# Design review: a minibinder for a Paenibacillus DUF3168 domain-containing protein

The target was a DUF3168 domain-containing protein from Paenibacillus.

Target sequence: MSRFRELGSLRTKVLEKLISSQELCKALQYDNSNYLNRETIDDPSSLLFNKIYPYNHVPELSSDASSYVTFSFKEYRPTDNLKFKSALLHFQVLVHKDLIRTDYENLRYDDIIAAIDELFNDERILGIGKLEFYRMDEMFVNTNYVGYYLQYKLYEFK

Starting binder sequence: SNLDSPVTTAEDLREALRRFRAEGGKPMPAFVANMERALAENGGELPLTIRDIIRQLELAARFQ

Predicted structure:
């Protein structure tokens, strides 16, 4: 049986980890610049397929201003060890330009990036060993959104 | 129905819901509405399997 049949289980583990963070969920849910001071989110699963997508969703220009996190698995490759393959857990952070400014010391996407990094960097939640920070950079989305991608390296049996 | 088949129609999403209910699951209305909207926004399909949808329905149910 192919190990690629495990992709769905990996997606669910990533989704569960993302919605476990009130800091992240508040930054995505609330449009206010003081989002961390807002009420605790009682049902963070309500962000699934609304703010958090397990595929590369791109917001339409006509949609209301919002913030998003997407993720996917990319760049599966064999390693020098013939028993393992590597891949990238690839996050995209998308924040509408009207939502960038905050009441805090950071921009909204800075807080979202930091929350993801606290959840995944050096964590043993996927594959073999720890996820390791790989790359972060800005990315073009459209005229209304600022985007960043954030990647973590993982290993699995081949 | 093959659980490892992709969601390529609204019927595939309804099949996932039917299977979840058959196992005693109670789909969360807000989550279902989100998925239906996502399906429509993505041209009537999702890059997810029926099994993925069921796993995600189970995940949402744990936060109730």
């Amino acid at each position: 049986m192919s190990r690629f049949r495990e992709l769905g289980s990996l997606r669910t583990k990533v989704l569960e980890k993302l919605i476990s963070s009130q800091e992240l969920c508040k930054a995505l849910q609330y449009d206010n610049s003081n989002y961390l001071n807002r009420e605790t989110i009682d049902d963070p699963s309500s962000l699934l397929f609304n703010k958090i997508y397990p595929y590369n969703h791109v917001p339409e220009l006509s949609s209301d201003a919002s913030s998003y996190v997407t993720f996917s698995f990319k760049e599966y490759r064999p390693t020098d060890n013939l028993k393992f393959k590597s891949a990238l857990l690839h996050f995209q952070v998308l924040v509408h330009k009207d939502l960038i400014r905050t009441d805090y010391e950071n921009l909204r996407y800075d807080d979202i990036i930091a929350a993801i990094d606290e959840l995944f960097n050096d964590e043993r939640i996927l594959g073999i060993g720890k996820l390791e920070f790989y790359r972060m950079d800005e990315m073009f989305v459209n005229t209304n959104y600022v985007g960043y991608y954030l990647q973590y390296k993982l290993y699995e049996f081949k | 129905s093959n659980l490892d088949s992709p969601v390529t129609t609204a019927e595939d999403l309804r099949e996932a819901l039917r299977r979840f209910r058959a196992e005693g699951g109670k789909p969360m209305p807000a989550f279902v509405a989100n998925m239906e909207r996502a399906l429509a926004e993505n041209g009537g399909e999702l890059p997810l399997t029926i099994r993925d949808i069921i796993r995600q329905l189970e995940l949402a149910a744990r936060f109730q």

All structures and binding changes described here were predicted by a computational model, and none was measured.

## The patch around target F49 and P54

Design 1 applied L48→F/Q56→F to the starting binder. Binder L48, in a loop, lay against target R11, F49 and P54, while Q56, in helix 3, touched target L15 and F49. The predicted effect on affinity was beneficial, and this became the current lead. F48 kept the leucine's contacts and reached target Y55, and F56 added target R11 and P54. The rings probably covered this largely nonpolar patch better, outweighing a lost salt bridge between binder D4 and target R5.

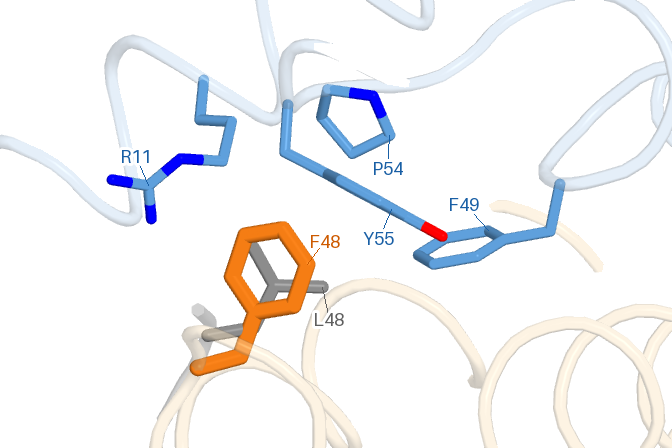
L48→F beside target R11, F49, P54 and Y55, with the old side chain gray, the new one orange and target residues blue. Only one of the repeated predictions is pictured each time, with dashes for its possible hydrogen bonds; a bond that most other predictions lack is treated as absent in the text.

Design 2 was R37→H/F48→Y. Binder R37, in helix 2, hydrogen-bonded to target N50 and the backbone of target F49, and F48 touched target R11, F49, P54 and Y55. I'd call the pair a heavy loser for predicted binding, and it was dropped. H37 made no steady contact, and Y48 lost target P54. The missing hydrogen bonds, a hydroxyl in a nonpolar site, or both may have been responsible.

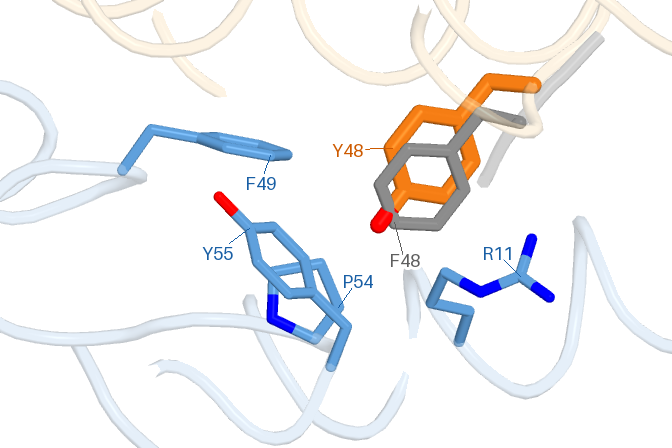
F48→Y beside target R11, F49, P54 and Y55.

## Helix 3 and the rim near target D43

Design 3 placed D52→Y/R55→W/L59→H along binder helix 3. D52 formed a salt bridge with target R11, R55 rested on target G8, and L59 sat among target T12, L15, E16 and L48. According to the model, these mutations likely diminished binding greatly, and they were not kept. The binder could not be placed with confidence, so crowding by the bulky rings and loss of the charge pair were only plausible explanations.

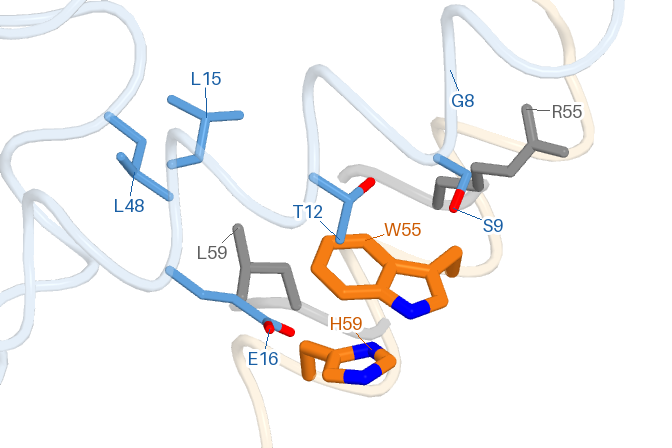
L59→H and R55→W with target G8, S9, T12, L15, E16 and L48.

Design 4 was M28→K/M35→L/E45→R. Binder M28, in a loop, grazed target D43, M35 in helix 2 touched target F49, and loop residue E45 had no steady partner. The variant's predicted engagement with the target intensified, and it became the current lead. K28 formed a salt bridge with target D43 and a hydrogen bond to target S45, while L35 stayed on target F49 and R45 remained free. The lysine's charge pairing was the most visible explanation, though it was not tested alone.

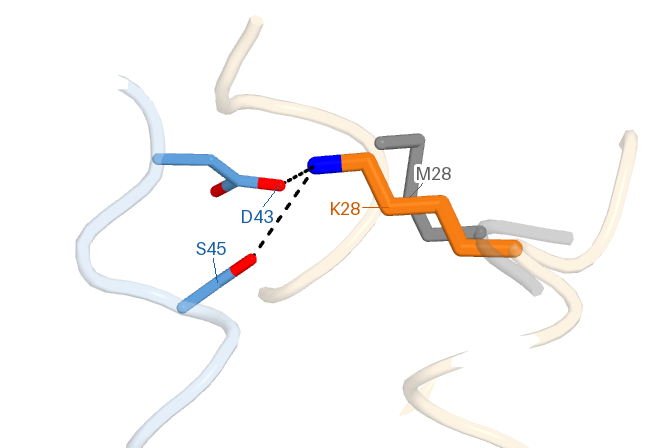
M28→K beside target D43 and S45.

Design 5 was N34→Y/R55→H/L59→Y. Binder N34, in helix 2, hydrogen-bonded to the target backbone at S46 and L48 and touched target F49. R55 met target G8, and L59 met target T12, L15, E16 and L48. Relative to the current lead, this was predicted to be a far poorer binder, and it was set aside. No reliable binding arrangement emerged. Tyrosine probably could not reproduce the short asparagine's backbone bonds, and may also have been too large at position 59.

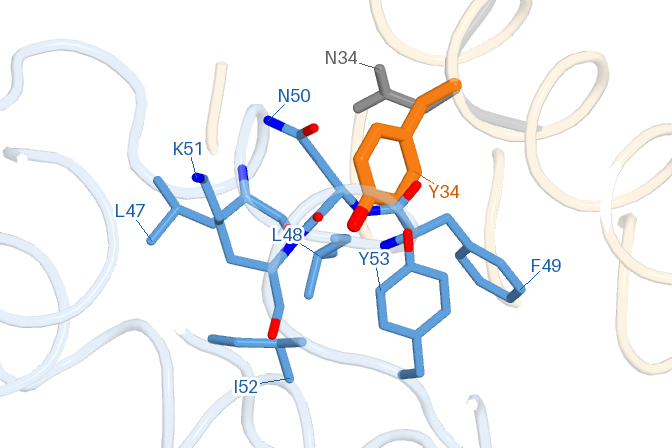
N34→Y, laid onto the earlier design's pose, with target L47 through Y53.

Design 6 was F48→L/R55→Q. Binder F48 covered target R11, F49, P54 and Y55, and R55 touched target G8. Predicted binding was essentially unchanged, so the current lead stayed. Binder L48 lost target R11, but Q55 hydrogen-bonded to target T12, which binder F56 now touched too. Either these changes offset each other, or the ring at 48 had mattered less in design 1 than the ring at 56.

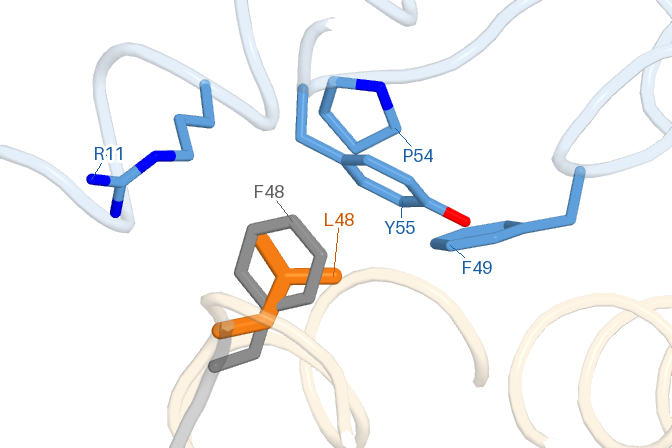
F48→L beside target R11, F49, P54 and Y55.

## The helical faces opposite target L15 and F49

Design 7 was A38→W/F56→Y. Binder A38, in helix 2, touched target F49, and F56 lay against target R11, L15, F49 and P54. The expected effect on affinity was detrimental, and neither mutation was kept. W38 reached target Y55, but Y56 lost target R11. The salt bridge from binder D52 to that arginine also disappeared, as did binder P47's contact with target Y55. The added bulk or the hydroxyl may have displaced neighbors that already fitted well.

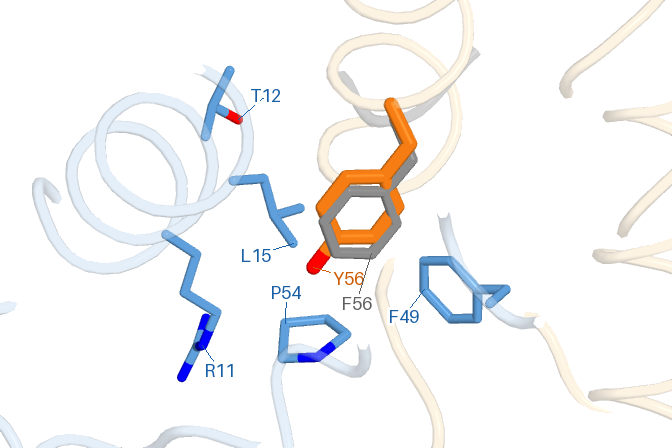
F56→Y among target R11, T12, L15, F49 and P54.

Design 8 was L59→A/R62→K, both in binder helix 3. L59 touched target T12, L15, E16 and L48, and R62 formed a salt bridge with target E16. I'd call this neutral for predicted binding, and it was not carried forward. A59 retained only target T12 and E16, while K62 preserved the salt bridge and also lay against the glutamate. Position 59 apparently tolerated a small side chain, at least with lysine supplying the charge at 62.

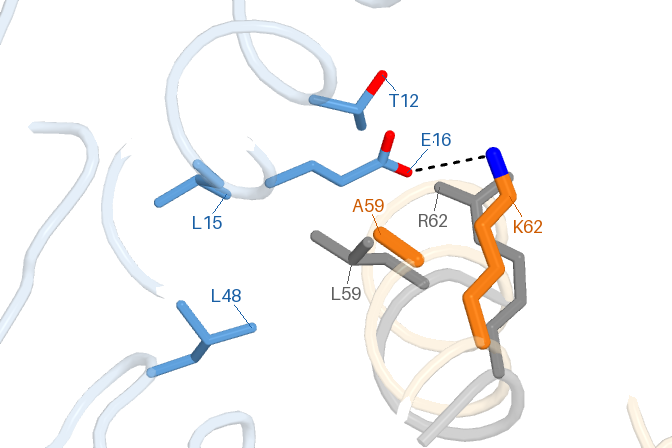
L59→A and R62→K with target T12, L15, E16 and L48.

Design 9 was N34→V/F56→Y/A60→T. Binder N34 bonded to the target backbone at S46 and L48, F56 touched target R11, L15, F49 and P54, and A60 in helix 3 brushed target S45. From what the model said, the combination likely diminished binding sharply, and it was dropped. V34 still touched target F49 but made no backbone bonds, Y56 lost target R11 and P54, and T60 settled against target S45. Valine's side chain cannot hydrogen-bond, which probably compounded the poorer fit at 56.

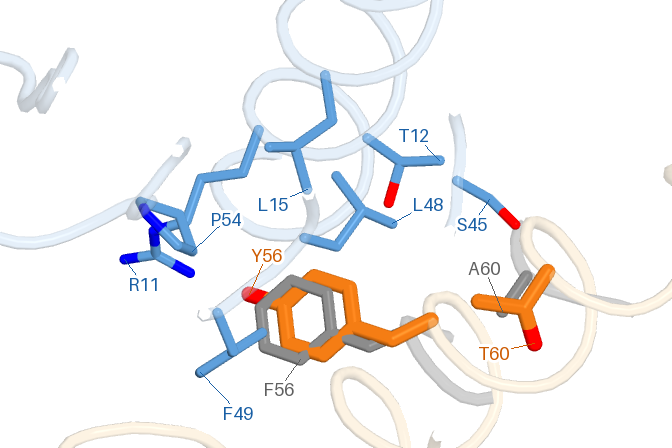
F56→Y and A60→T with target R11, L15, S45, F49 and P54.

## The binder's loops, tail and first two helices

Design 10 was P47→L/Q64→Y. Binder P47, in a loop, rested on target Y55, and the terminal Q64 only skimmed target D43. The variant's modelled engagement with the target faded, so the current lead stood. L47 had no steady contact, Y64 merely grazed target D42 and D43, and binder A38 came off target F49. Proline's rigidity may have helped hold the loop against the target.

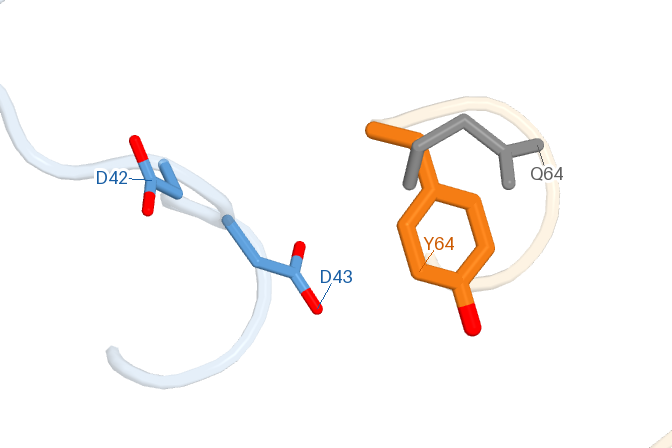
Q64→Y near target D42 and D43.

Design 11 was F31→M/Q64→H. Binder F31, in helix 2, lay on target L48 and F49, while Q64 had its marginal contact with target D43. Relative to the current lead, the result was computed to be a roughly equivalent binder, and it was not adopted. M31 kept the ring's partners, and H64 had no steady one. A flexible nonpolar side chain seemed an adequate substitute here, and the terminal residue appeared to contribute little.

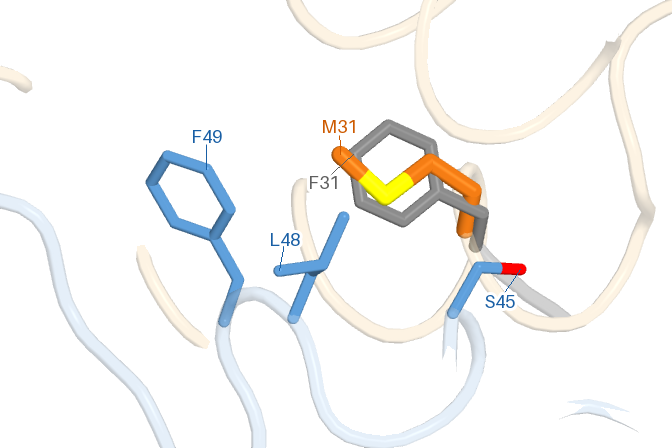
F31→M beside target S45, L48 and F49.

Design 12 was N34→V/A38→Q/L59→Y. Binder N34 bonded to the target backbone and, like A38, touched target F49, while L59 met target T12, L15, E16 and L48. Predicted binding was severely impaired, and the variant was discarded. The model found no dependable placement, leaving no contacts to interpret. As in design 5, removing the asparagine while enlarging residue 59 was a likely cause, though the glutamine could have contributed.

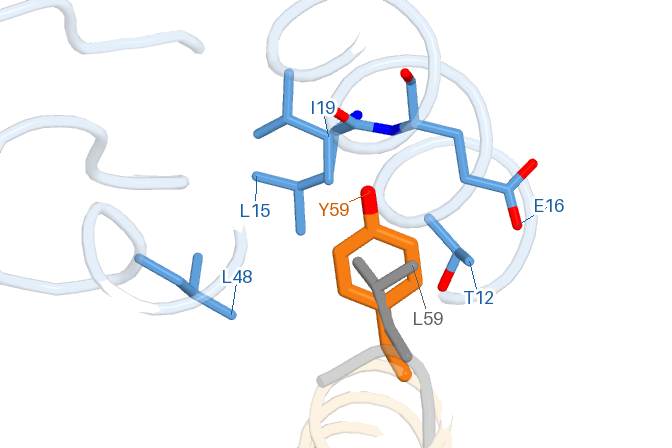
L59→Y among target T12, L15, E16, I19 and L48.

Design 13 was L17→V/A30→S. Neither binder L17, in helix 1, nor A30, in helix 2, had a steady contact with the target. The computed effect on affinity was beneficial, and this became the current lead. V17 and S30 made no steady contact either, and the rest of the interface was unchanged. The contacts did not explain the gain.

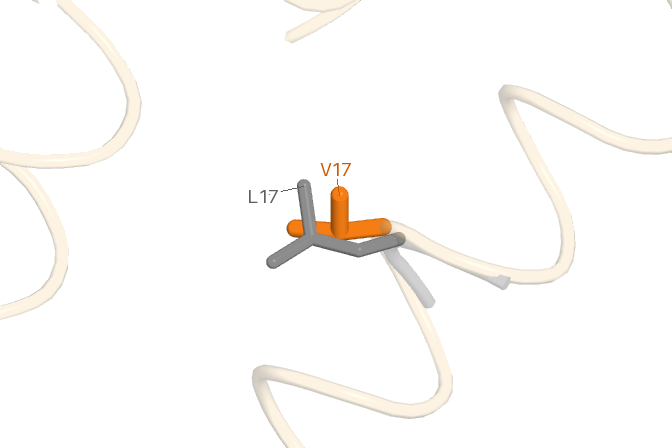
L17→V, with no target residue close enough to be drawn.

## The contacts around target R11 and Y55

Design 14 was F48→K/A60→H. Binder F48 covered target R11, F49, P54 and Y55, and A60 lightly touched target S45. I'd call this a major loser for modelled binding, and it was not kept. The binder shifted on the target, with K48 making no steady contact and H60 meeting target F157. A positive charge probably suited neither the nonpolar patch nor target R11 beside it, although the larger residue at 60 could also have driven the shift.

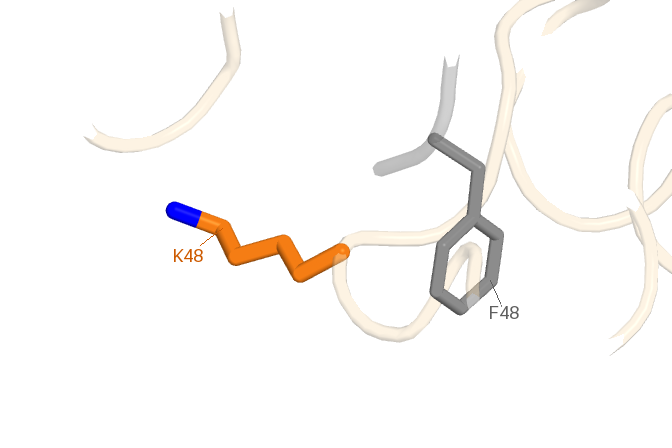
F48→K, with the old binder laid onto the new pose and no target residue close enough to be drawn.

Design 15 was F31→M/L46→F. Binder F31 touched target L48 and F49, and loop residue L46 leaned on target Y55. This variant's engagement with the target was predicted to weaken, and the current lead stayed. F46 touched target F49 as well as Y55, while M31 held only target L48. Since methionine had been tolerated in design 11, the new ring, or its combination with methionine, was the likelier problem.

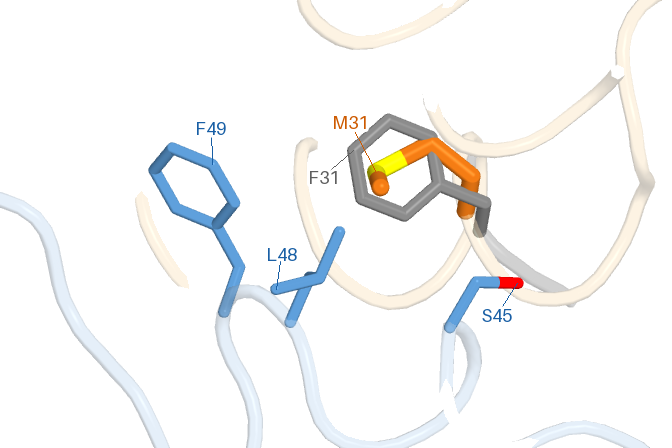
F31→M with target S45, L48 and F49.

Design 16 was L46→K/D52→N/F63→D. Binder L46 touched target Y55, D52 paired with target R11, and F63, near the C-terminus, lay on target I19, P44 and S45. Against the current lead, these mutations made a far poorer predicted binder, and they were dropped. K46 had no steady contact, N52 only grazed target G8, and D63 retained just target I19. Putting charges on nonpolar contacts while removing a salt bridge probably explained the loss, but the shares could not be separated.

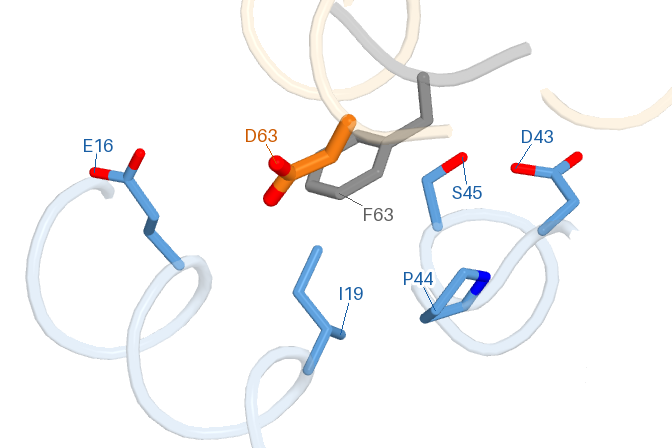
F63→D with target E16, I19, D43, P44 and S45.

## The polar edges at target S45 and N50

Design 17 was R37→N/A60→N. Binder R37 hydrogen-bonded to target N50 and the backbone of target F49, and A60 brushed target S45. In predicted binding, the variant was about unchanged, and it was not adopted. N37 lost the arginine's contacts, N60 hydrogen-bonded to target S45 as binder K28 let go of it, and binder E41 reached target H57. Either R37 was dispensable, which would point to the tyrosine in design 2, or the new contacts compensated.

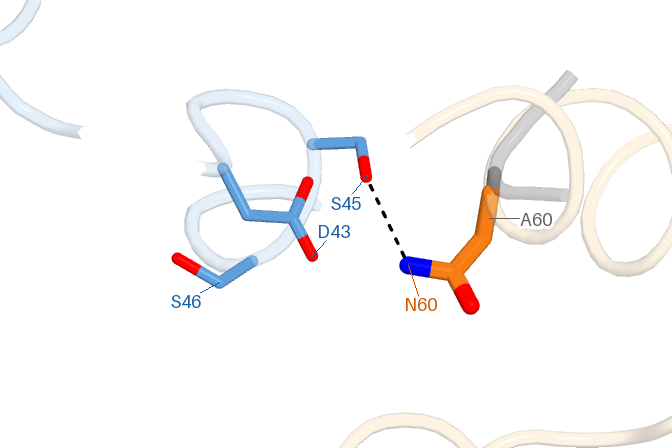
A60→N beside target D43, S45 and S46.

Design 18 was K28→N/R55→H/A60→T. Binder K28 formed a salt bridge with target D43 and a hydrogen bond to target S45, R55 touched target G8, and A60 skimmed target S45. The variant's expected engagement with the target faded steeply, and it was not kept. N28 offered only a hydrogen bond to target D43, H55 barely reached target G8, S9 and T12, and T60 rested on target S45. Losing the charge pair plausibly hurt, but the other two mutations had also appeared only in designs with large predicted losses.

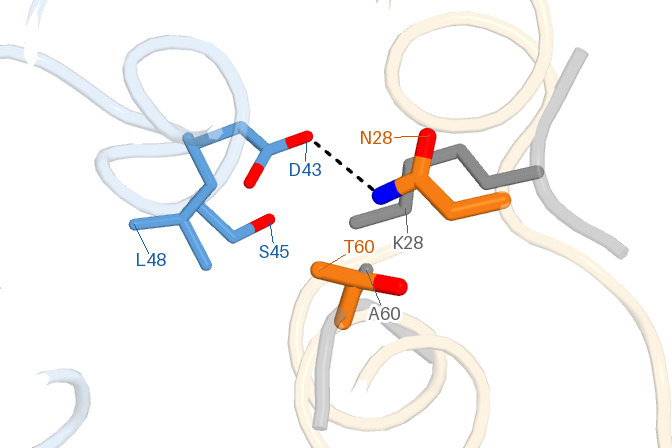
K28→N and A60→T with target D43, S45 and L48.

## The interface as a whole

The best binder was design 13, which carried L17→V/M28→K/A30→S/M35→L/E45→R/L48→F/Q56→F. It was predicted to bind far better than the starting binder, and its interface was modelled with confidence.

Final binder sequence: SNLDSPVTTAEDLREAVRRFRAEGGKPKPSFVANLERALAENGGRLPFTIRDIIRFLELAARFQ

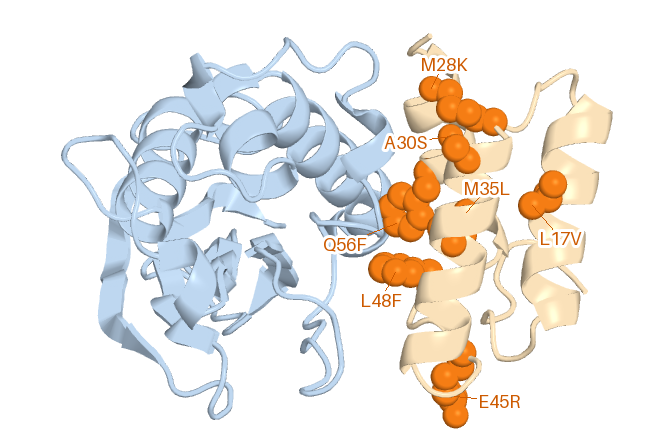
The final complex, with the target pale blue, the binder pale orange and the side chains that differ from the start as orange spheres.

The predictions favored nonpolar cover for target F49, P54 and Y55, supplied by binder F31, L35, A38, L46, P47, F48 and F56, with L59 and F63 extending it toward target L15 and I19. Around that center they favored binder N34 bonding to the target backbone, and complementary charges: K28 for target D43, D52 for target R11, and arginine or lysine at 62 for target E16. Leucine at binder position 48, alanine at 59 and asparagine at 37 were tolerated in the combinations tried.

The predictions disfavored designs that replaced binder N34, P47 or D52, put tyrosine at 48 or 56, placed charges at 46, 48 or 63, or introduced rings at 38, 46, 55 or 59. Every design combined mutations, so these preferences were inferred from groups. Overall, the model preferred closely fitting nonpolar side chains, bordered by matched polar partners, over further bulk.